# Shaping a minibinder for ribonuclease VapC3

Target, ribonuclease VapC3: MNCVVDASVAAKWFFEEEHTDEALLLLDIGNELHTPDLLLIEFDSILCKRIRREEISEEEGEVIRDAIRSVPVQSHPSGDLLDAAFYLANRTRRSIYDCIYLALAMLLDGRMVTADRRFYDGVQGGLAEKCLLWVGDLV

Starting minibinder, 63 residues: SLQDHLEEAMEFVRKHKVKPTKQQLKALVAIFKRGAELAGFEVTEEDLEEAYEKLKKISDEQQ

Predicted starting complex, target first:
Amino acid sequence: MNCVVDASVAAKWFFEEEHTDEALLLLDIGNELHTPDLLLIEFDSILCKRIRREEISEEEGEVIRDAIRSVPVQSHPSGDLLDAAFYLANRTRRSIYDCIYLALAMLLDGRMVTADRRFYDGVQGGLAEKCLLWVGDLV
Amino acid sequence: SLQDHLEEAMEFVRKHKVKPTKQQLKALVAIFKRGAELAGFEVTEEDLEEAYEKLKKISDEQQ
């Protein structure tokens, strides 16, 4: 299955949180993993916040930063997704950032996996409903 | 070879000065498994246990 991974789900690989074990299932060989290159920017933002809050050291941040770059995943230029993302943002009332991930999932006829319940629920009943998987439903 | 993929993971741990957490070691083992399987190698549960223990040993020795 073509799976689009966002930074919040990828963070669960490296931090013990709710649904970490489910998120790790995305790494199984049966999944073709995809991200927009925006993921690296968002992941750095997550790491910087945790460092500022003293939840991890800068040195631990560097380990995790290098580890995410080692994951076998297909990265897509976010600029190539912008036209579709702009259309989706104006139709779904979701941010352009969320819609870059949705646009990639639609392009691939695949699924974005999300750990954001509000985002997941907000898309149900709309044009992007079939493009989302809740991380907790992975088996 | 499967050993070559394991050596890459081991070198990753050696590269960094800070000890990975248990969760980070689990993630590194999962990354190793994915990389090896994409390359066509079979990875057994015994291979995963060996990988985890080897990465942990390197991590512990760098204190």

The binder's first helix and the following loop meet a target helix bearing E59, V63, D66 and A67. Its second helix crosses target F14 and V71, reaching the L27–L33 stretch and P72. Nothing here is measured: structures and outcomes alike are computed predictions. Each candidate swaps binder residues in the best design so far, the incumbent, and is compared with it.

## 1. P20K

Q: Will P20K let the binder engage the target more strongly?

A: No, far less strongly, by prediction. Loop residue P20 has no steady target contact, yet with lysine the binder cannot be placed reliably. Proline's rigidity may support the loop in this sequence.

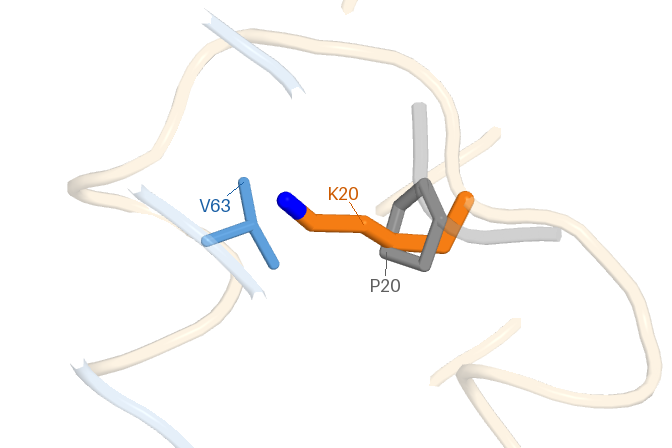
P20K laid onto the earlier pose beside target V63, with the old side chain gray, the new orange and the target blue. Throughout, dashed lines are the polar contacts of just the one model drawn; the discussion ignores those that don't recur across predictions.

## 2. Q23D and L38M

Q: Do Q23D and L38M give the target a stronger partner?

A: No, a much weaker one is predicted. In helix 2, Q23 hydrogen-bonds to the target's W13 backbone, and L38 rests against target I29 and P72. The candidate finds no dependable pose, and neither swap can be singled out.

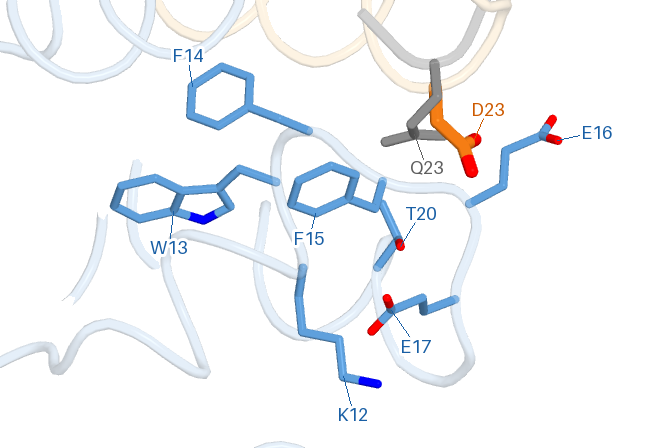
Q23D with target K12 through E17 and T20.

## 3. K17P and G35K

Q: What do K17P and G35K do to affinity?

A: They raise predicted affinity, and both are kept. K17 has no lasting contact, whereas P17 lies against target E59 and E60. G35 only grazes target P72, whereas K35 covers P72 and S70 and hydrogen-bonds to the S70 backbone. Binder Q23 also gains hydrogen bonds, while H16 lets go of target D66. A stiffer loop, a better helix former than glycine, or both could explain the gain.

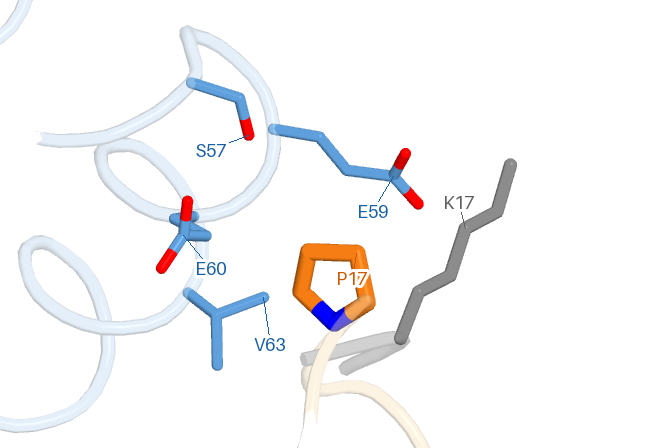
K17P near target E59, E60 and V63, with the old binder laid onto the new pose.

## 4. P20K

Q: Will P20K let this incumbent engage the target more strongly?

A: Yes, more strongly in the prediction, and it is carried forward. Unlike the proline, K20 brushes target V63. Binder H16 regains target D66 and binder V18 regains target E59, while P17 loses its contacts. The swap that failed earlier now helps, perhaps because P17 supplies the loop's rigidity, although G35K is also present.

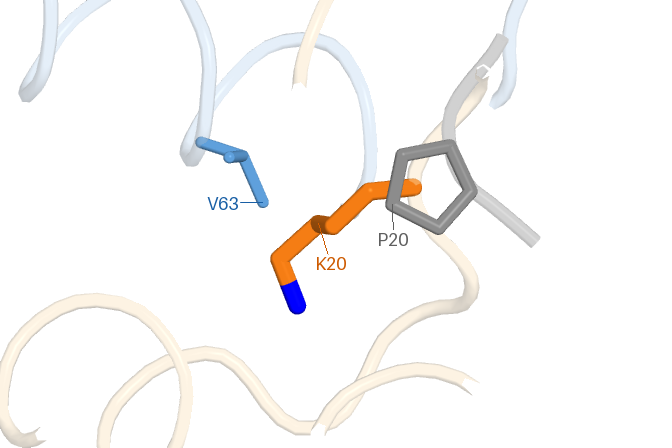
P20K beside target V63.

## 5. L38P

Q: Could you check whether L38P makes a stronger partner?

A: It makes a weaker one, as modelled. L38 touches target I29 and P72; proline reaches only I29, and binder K33 loses its salt bridge to target D28. Lacking a backbone NH, proline may also distort helix 2.

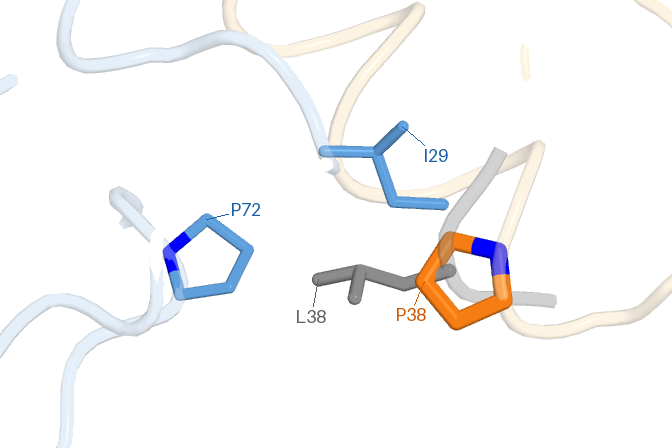
L38P with target I29 and P72.

## 6. Q62N

Q: How does Q62N affect affinity?

A: It leaves predicted affinity about unchanged, so the incumbent stays. Neither amide at this helix 3 position makes steady contact with the target.

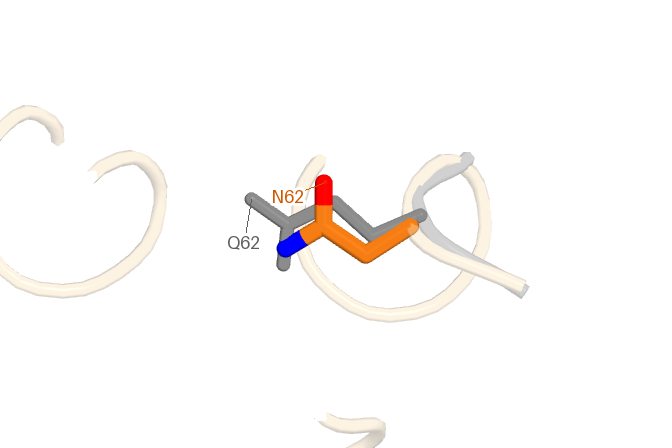
Q62N, with no target residue close enough to draw.

## 7. F12Y and Q23E

Q: Will F12Y and Q23E make the binder hold on more strongly?

A: No, predicted binding is far weaker. In helix 1, F12 sits against target V63, D66 and A67, while binder Q23 meets target W13 through E16. The candidate has no reliable placement. A negative charge near target E16 or a hydroxyl added to the ring could be responsible.

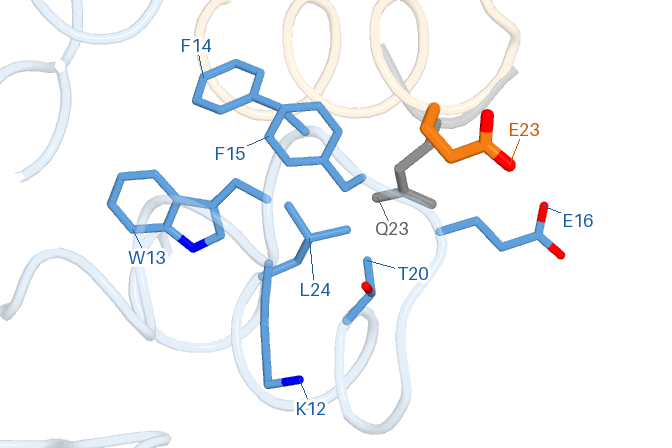
Q23E with target K12 through E16, T20 and L24.

## 8. R34I

Q: Does R34I give the target a stronger partner?

A: No, a weaker one is expected. From helix 2, R34 hydrogen-bonds to the backbone of target L27, D28, N31 and P72. Isoleucine still nestles against target L27, D28, I29 and P72, but its side chain cannot donate hydrogen bonds, which probably explains the loss.

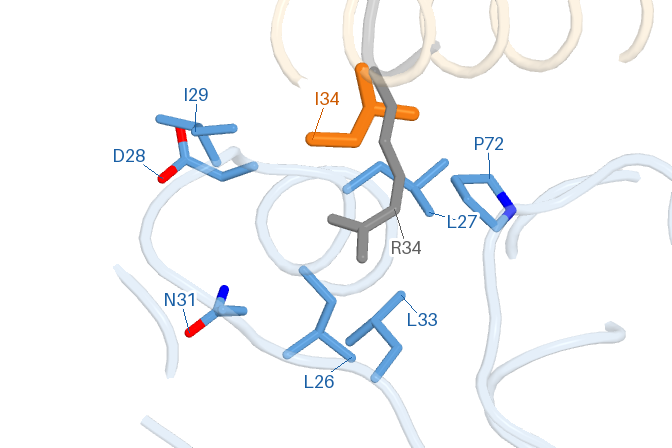
R34I with target L27, D28, I29, N31 and P72.

## 9. L38I

Q: What does L38I do to affinity?

A: Computed affinity stays about level, and L38 remains. Both isomers contact target I29 and P72, suggesting that this nonpolar patch accepts either branching pattern.

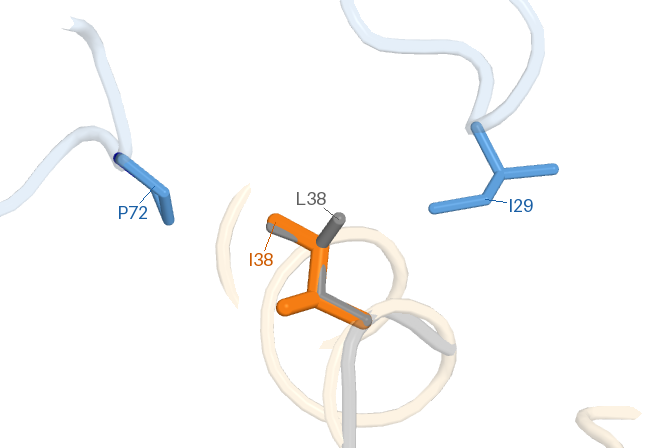
L38I with target I29 and P72.

## 10. L28F and R34E

Q: Will L28F and R34E let the binder engage more strongly?

A: No, far less strongly, as modelled. In helix 2, L28 skims target A67, while F28 presses against A67 and F14. E34 hydrogen-bonds to the target's D28 and I29 backbone but lacks arginine's bonds to L27, N31 and P72. That loss, plus an acid beside target D28, plausibly outweighs the added packing, though the swaps are not tested separately.

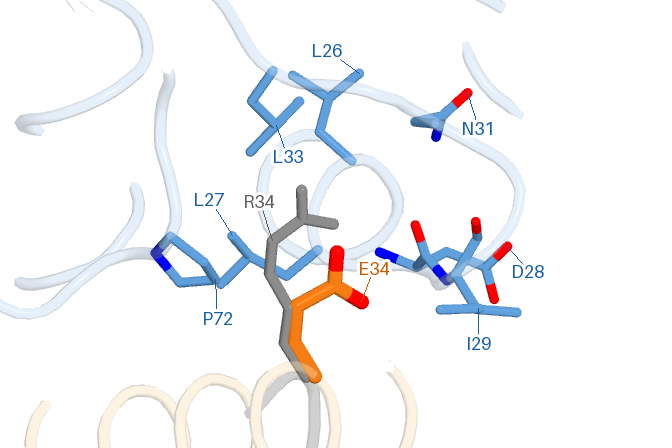
R34E with target L27, D28, I29, N31 and P72.

## 11. F12Y and H16I

Q: Do F12Y and H16I make a stronger partner than the incumbent?

A: No, a far weaker one, by prediction. Y12 adds hydrogen bonds to the target's D66 and A67 backbone but gives up phenylalanine's contact with V63. In the loop, I16 touches target E62, V63 and D66 without histidine's hydrogen bond to D66. Either loss may matter, and a new salt bridge from binder K15 to target D66 does not rescue the candidate.

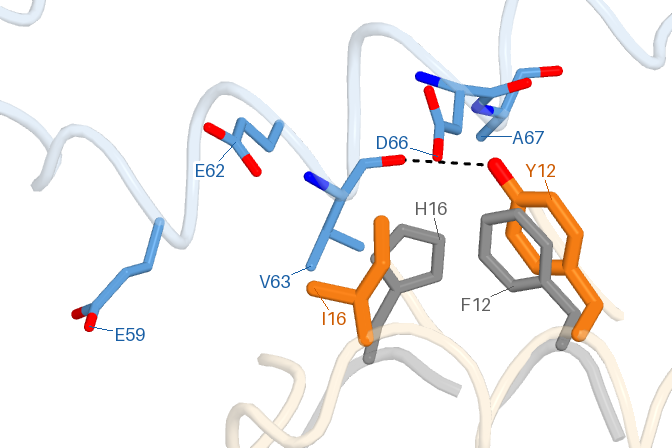
F12Y and H16I with target E62, V63, D66 and A67.

## 12. Q23Y

Q: What happens to affinity with Q23Y?

A: Predicted affinity drops sharply. Tyrosine keeps contact with target F15 and E16 but loses F14, T20 and the hydrogen bond to the W13 backbone. The bulky ring apparently cannot fit where glutamine's slender amide does.

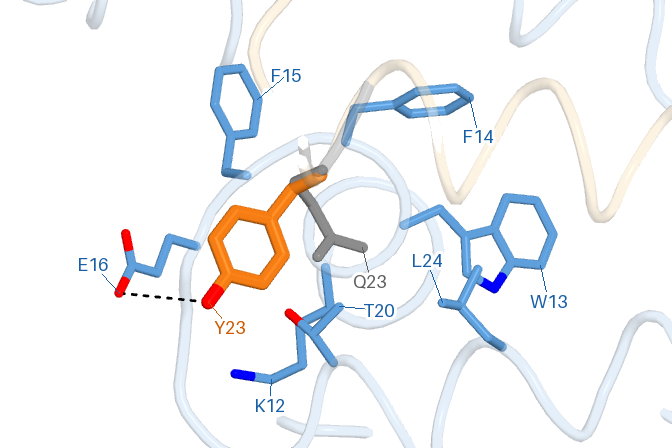
Q23Y with target W13 through E16 and T20.

## 13. T21I and R34Q

Q: Will T21I and R34Q strengthen the binder's hold?

A: No, its predicted hold is much weaker. Loop residue T21 lightly touches target F14 and E60, while binder R34 bonds extensively to the target backbone. No trustworthy pose emerges. Losing arginine fits the other results at position 34, but T21I may contribute.

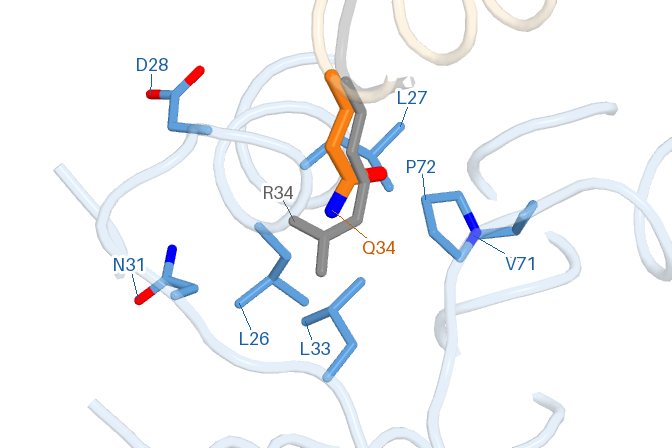
R34Q with target L27, D28, N31 and P72.

## 14. I31Q

Q: Does I31Q offer the target a stronger partner?

A: No, a much weaker one is computed. In helix 2, I31 spans target F14 and V71; glutamine retains only V71. A polar amide probably suits this hydrophobic patch poorly, and a new contact between binder A30 and target L27 does not compensate.

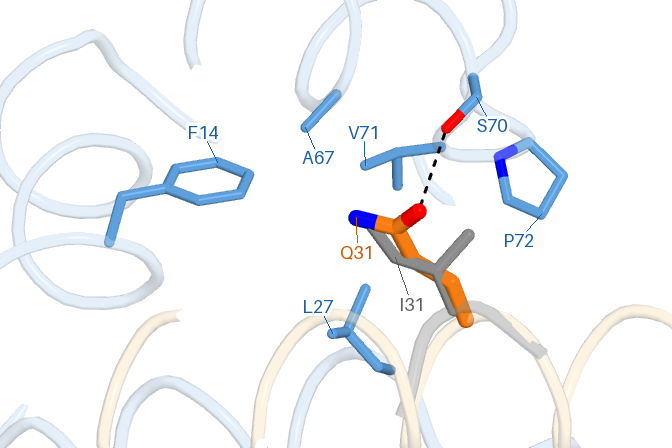
I31Q with target F14, L27, V71 and P72.

## 15. Q24V

Q: What does Q24V do to affinity?

A: It raises predicted affinity, giving a new incumbent. In helix 2, Q24 hydrogen-bonds to target E60 and leans on I64; valine keeps only the I64 contact. Binder K26 also loses its salt bridge to target D21, so the contacts alone do not explain the gain. A compact nonpolar group may suit I64 better, and exposed polar bonds are often worth little.

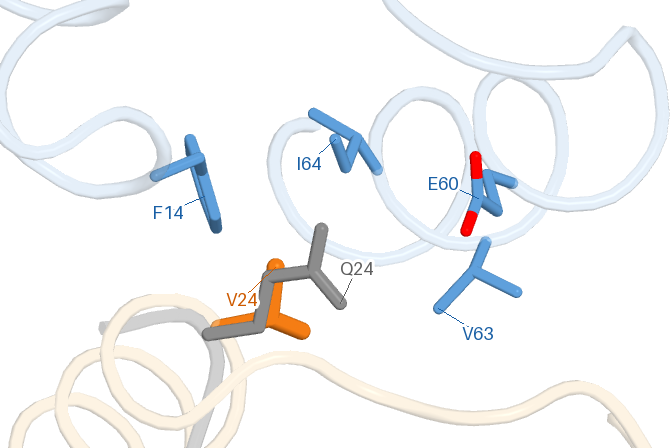
Q24V with target F14, E60, V63 and I64.

## 16. E37M

Q: Will E37M let the binder engage more strongly?

A: No, about as strongly in the prediction, so E37 stays. This helix 2 glutamate lies against target I29, whereas methionine only grazes target D28. The I29 contact seems to contribute little from this position.

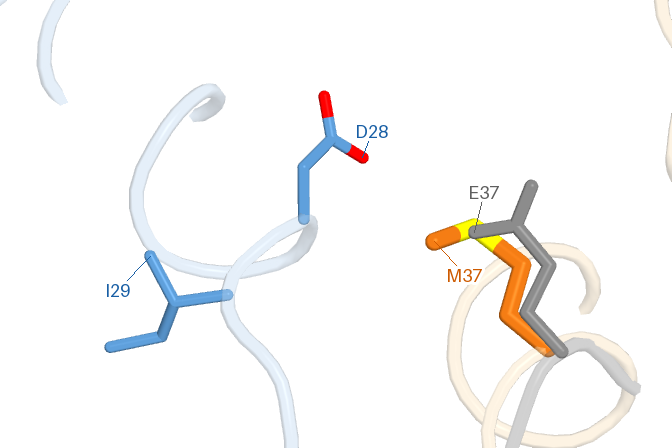
E37M with target D28 and I29.

## 17. K35L

Q: Could you check whether K35L makes a stronger partner?

A: It makes a weaker one, by prediction. Leucine keeps lysine's contact with target P72 but loses S70. Lysine's longer reach and polar tip may better suit the serine and its backbone.

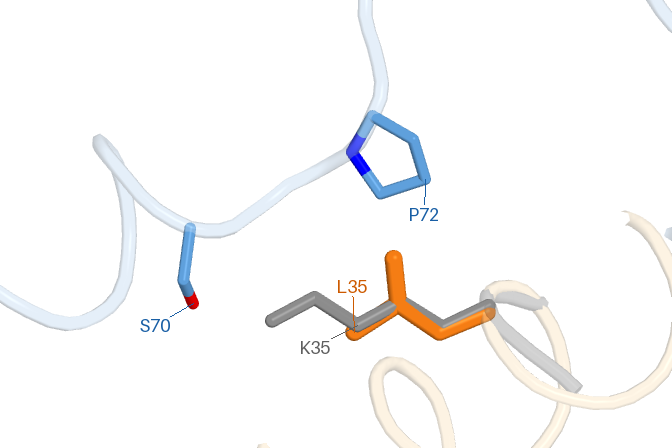
K35L with target S70 and P72.

## 18. E37L

Q: How does E37L affect affinity?

A: Expected affinity is essentially unchanged, and the incumbent stands. Leucine gives up the contact with target I29 and makes no steady replacement, again suggesting a tolerant position.

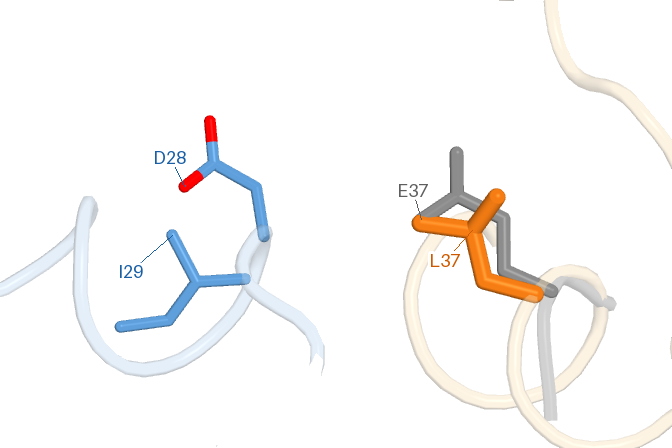
E37L with target D28 and I29.

## The resulting design

The best design carries K17P, P20K, Q24V and G35K. It is predicted to bind far better than the start, with a confidently modelled interface.

Final sequence: SLQDHLEEAMEFVRKHPVKKTKQVLKALVAIFKRKAELAGFEVTEEDLEEAYEKLKKISDEQQ

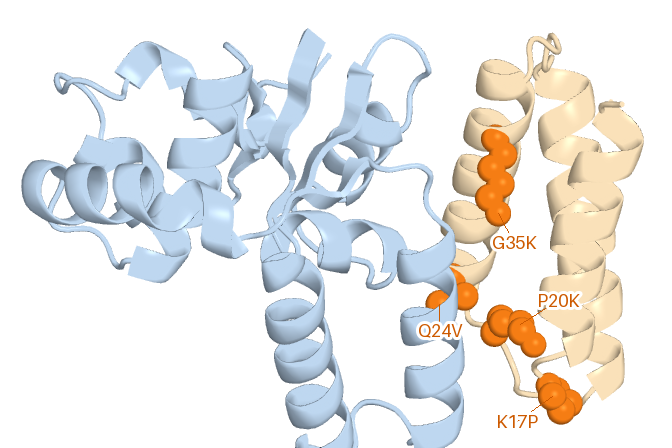
The final complex, target pale blue and binder pale orange, with side chains that differ from the start as orange spheres.

## What VapC3 wants from a binder

The predictions favor a second helix that combines hydrogen bonds to the target backbone with hydrophobic packing. Glutamine at binder position 23 reaches the target's W13 backbone, and arginine at 34 reaches that of L27, D28, N31 and P72. Between them, isoleucine at 31 covers target F14 and V71.

Around this core, they favor valine at 24 against target I64, lysine at 35 against target S70 and P72, and leucine or isoleucine at 38 against target I29 and P72. Binder F12 and H16 cover target V63 and D66, though neither is tested alone. Lysine at 20 helps only in the design already carrying P17 and K35, while positions 37 and 62 tolerate the swaps tried.

The predictions disfavor a bulky ring at 23, a polar amide at 31, proline at 38 and giving up arginine at 34. Acids at 23 or 34, near target E16 and D28 respectively, also look unpromising, although that evidence comes only from paired swaps.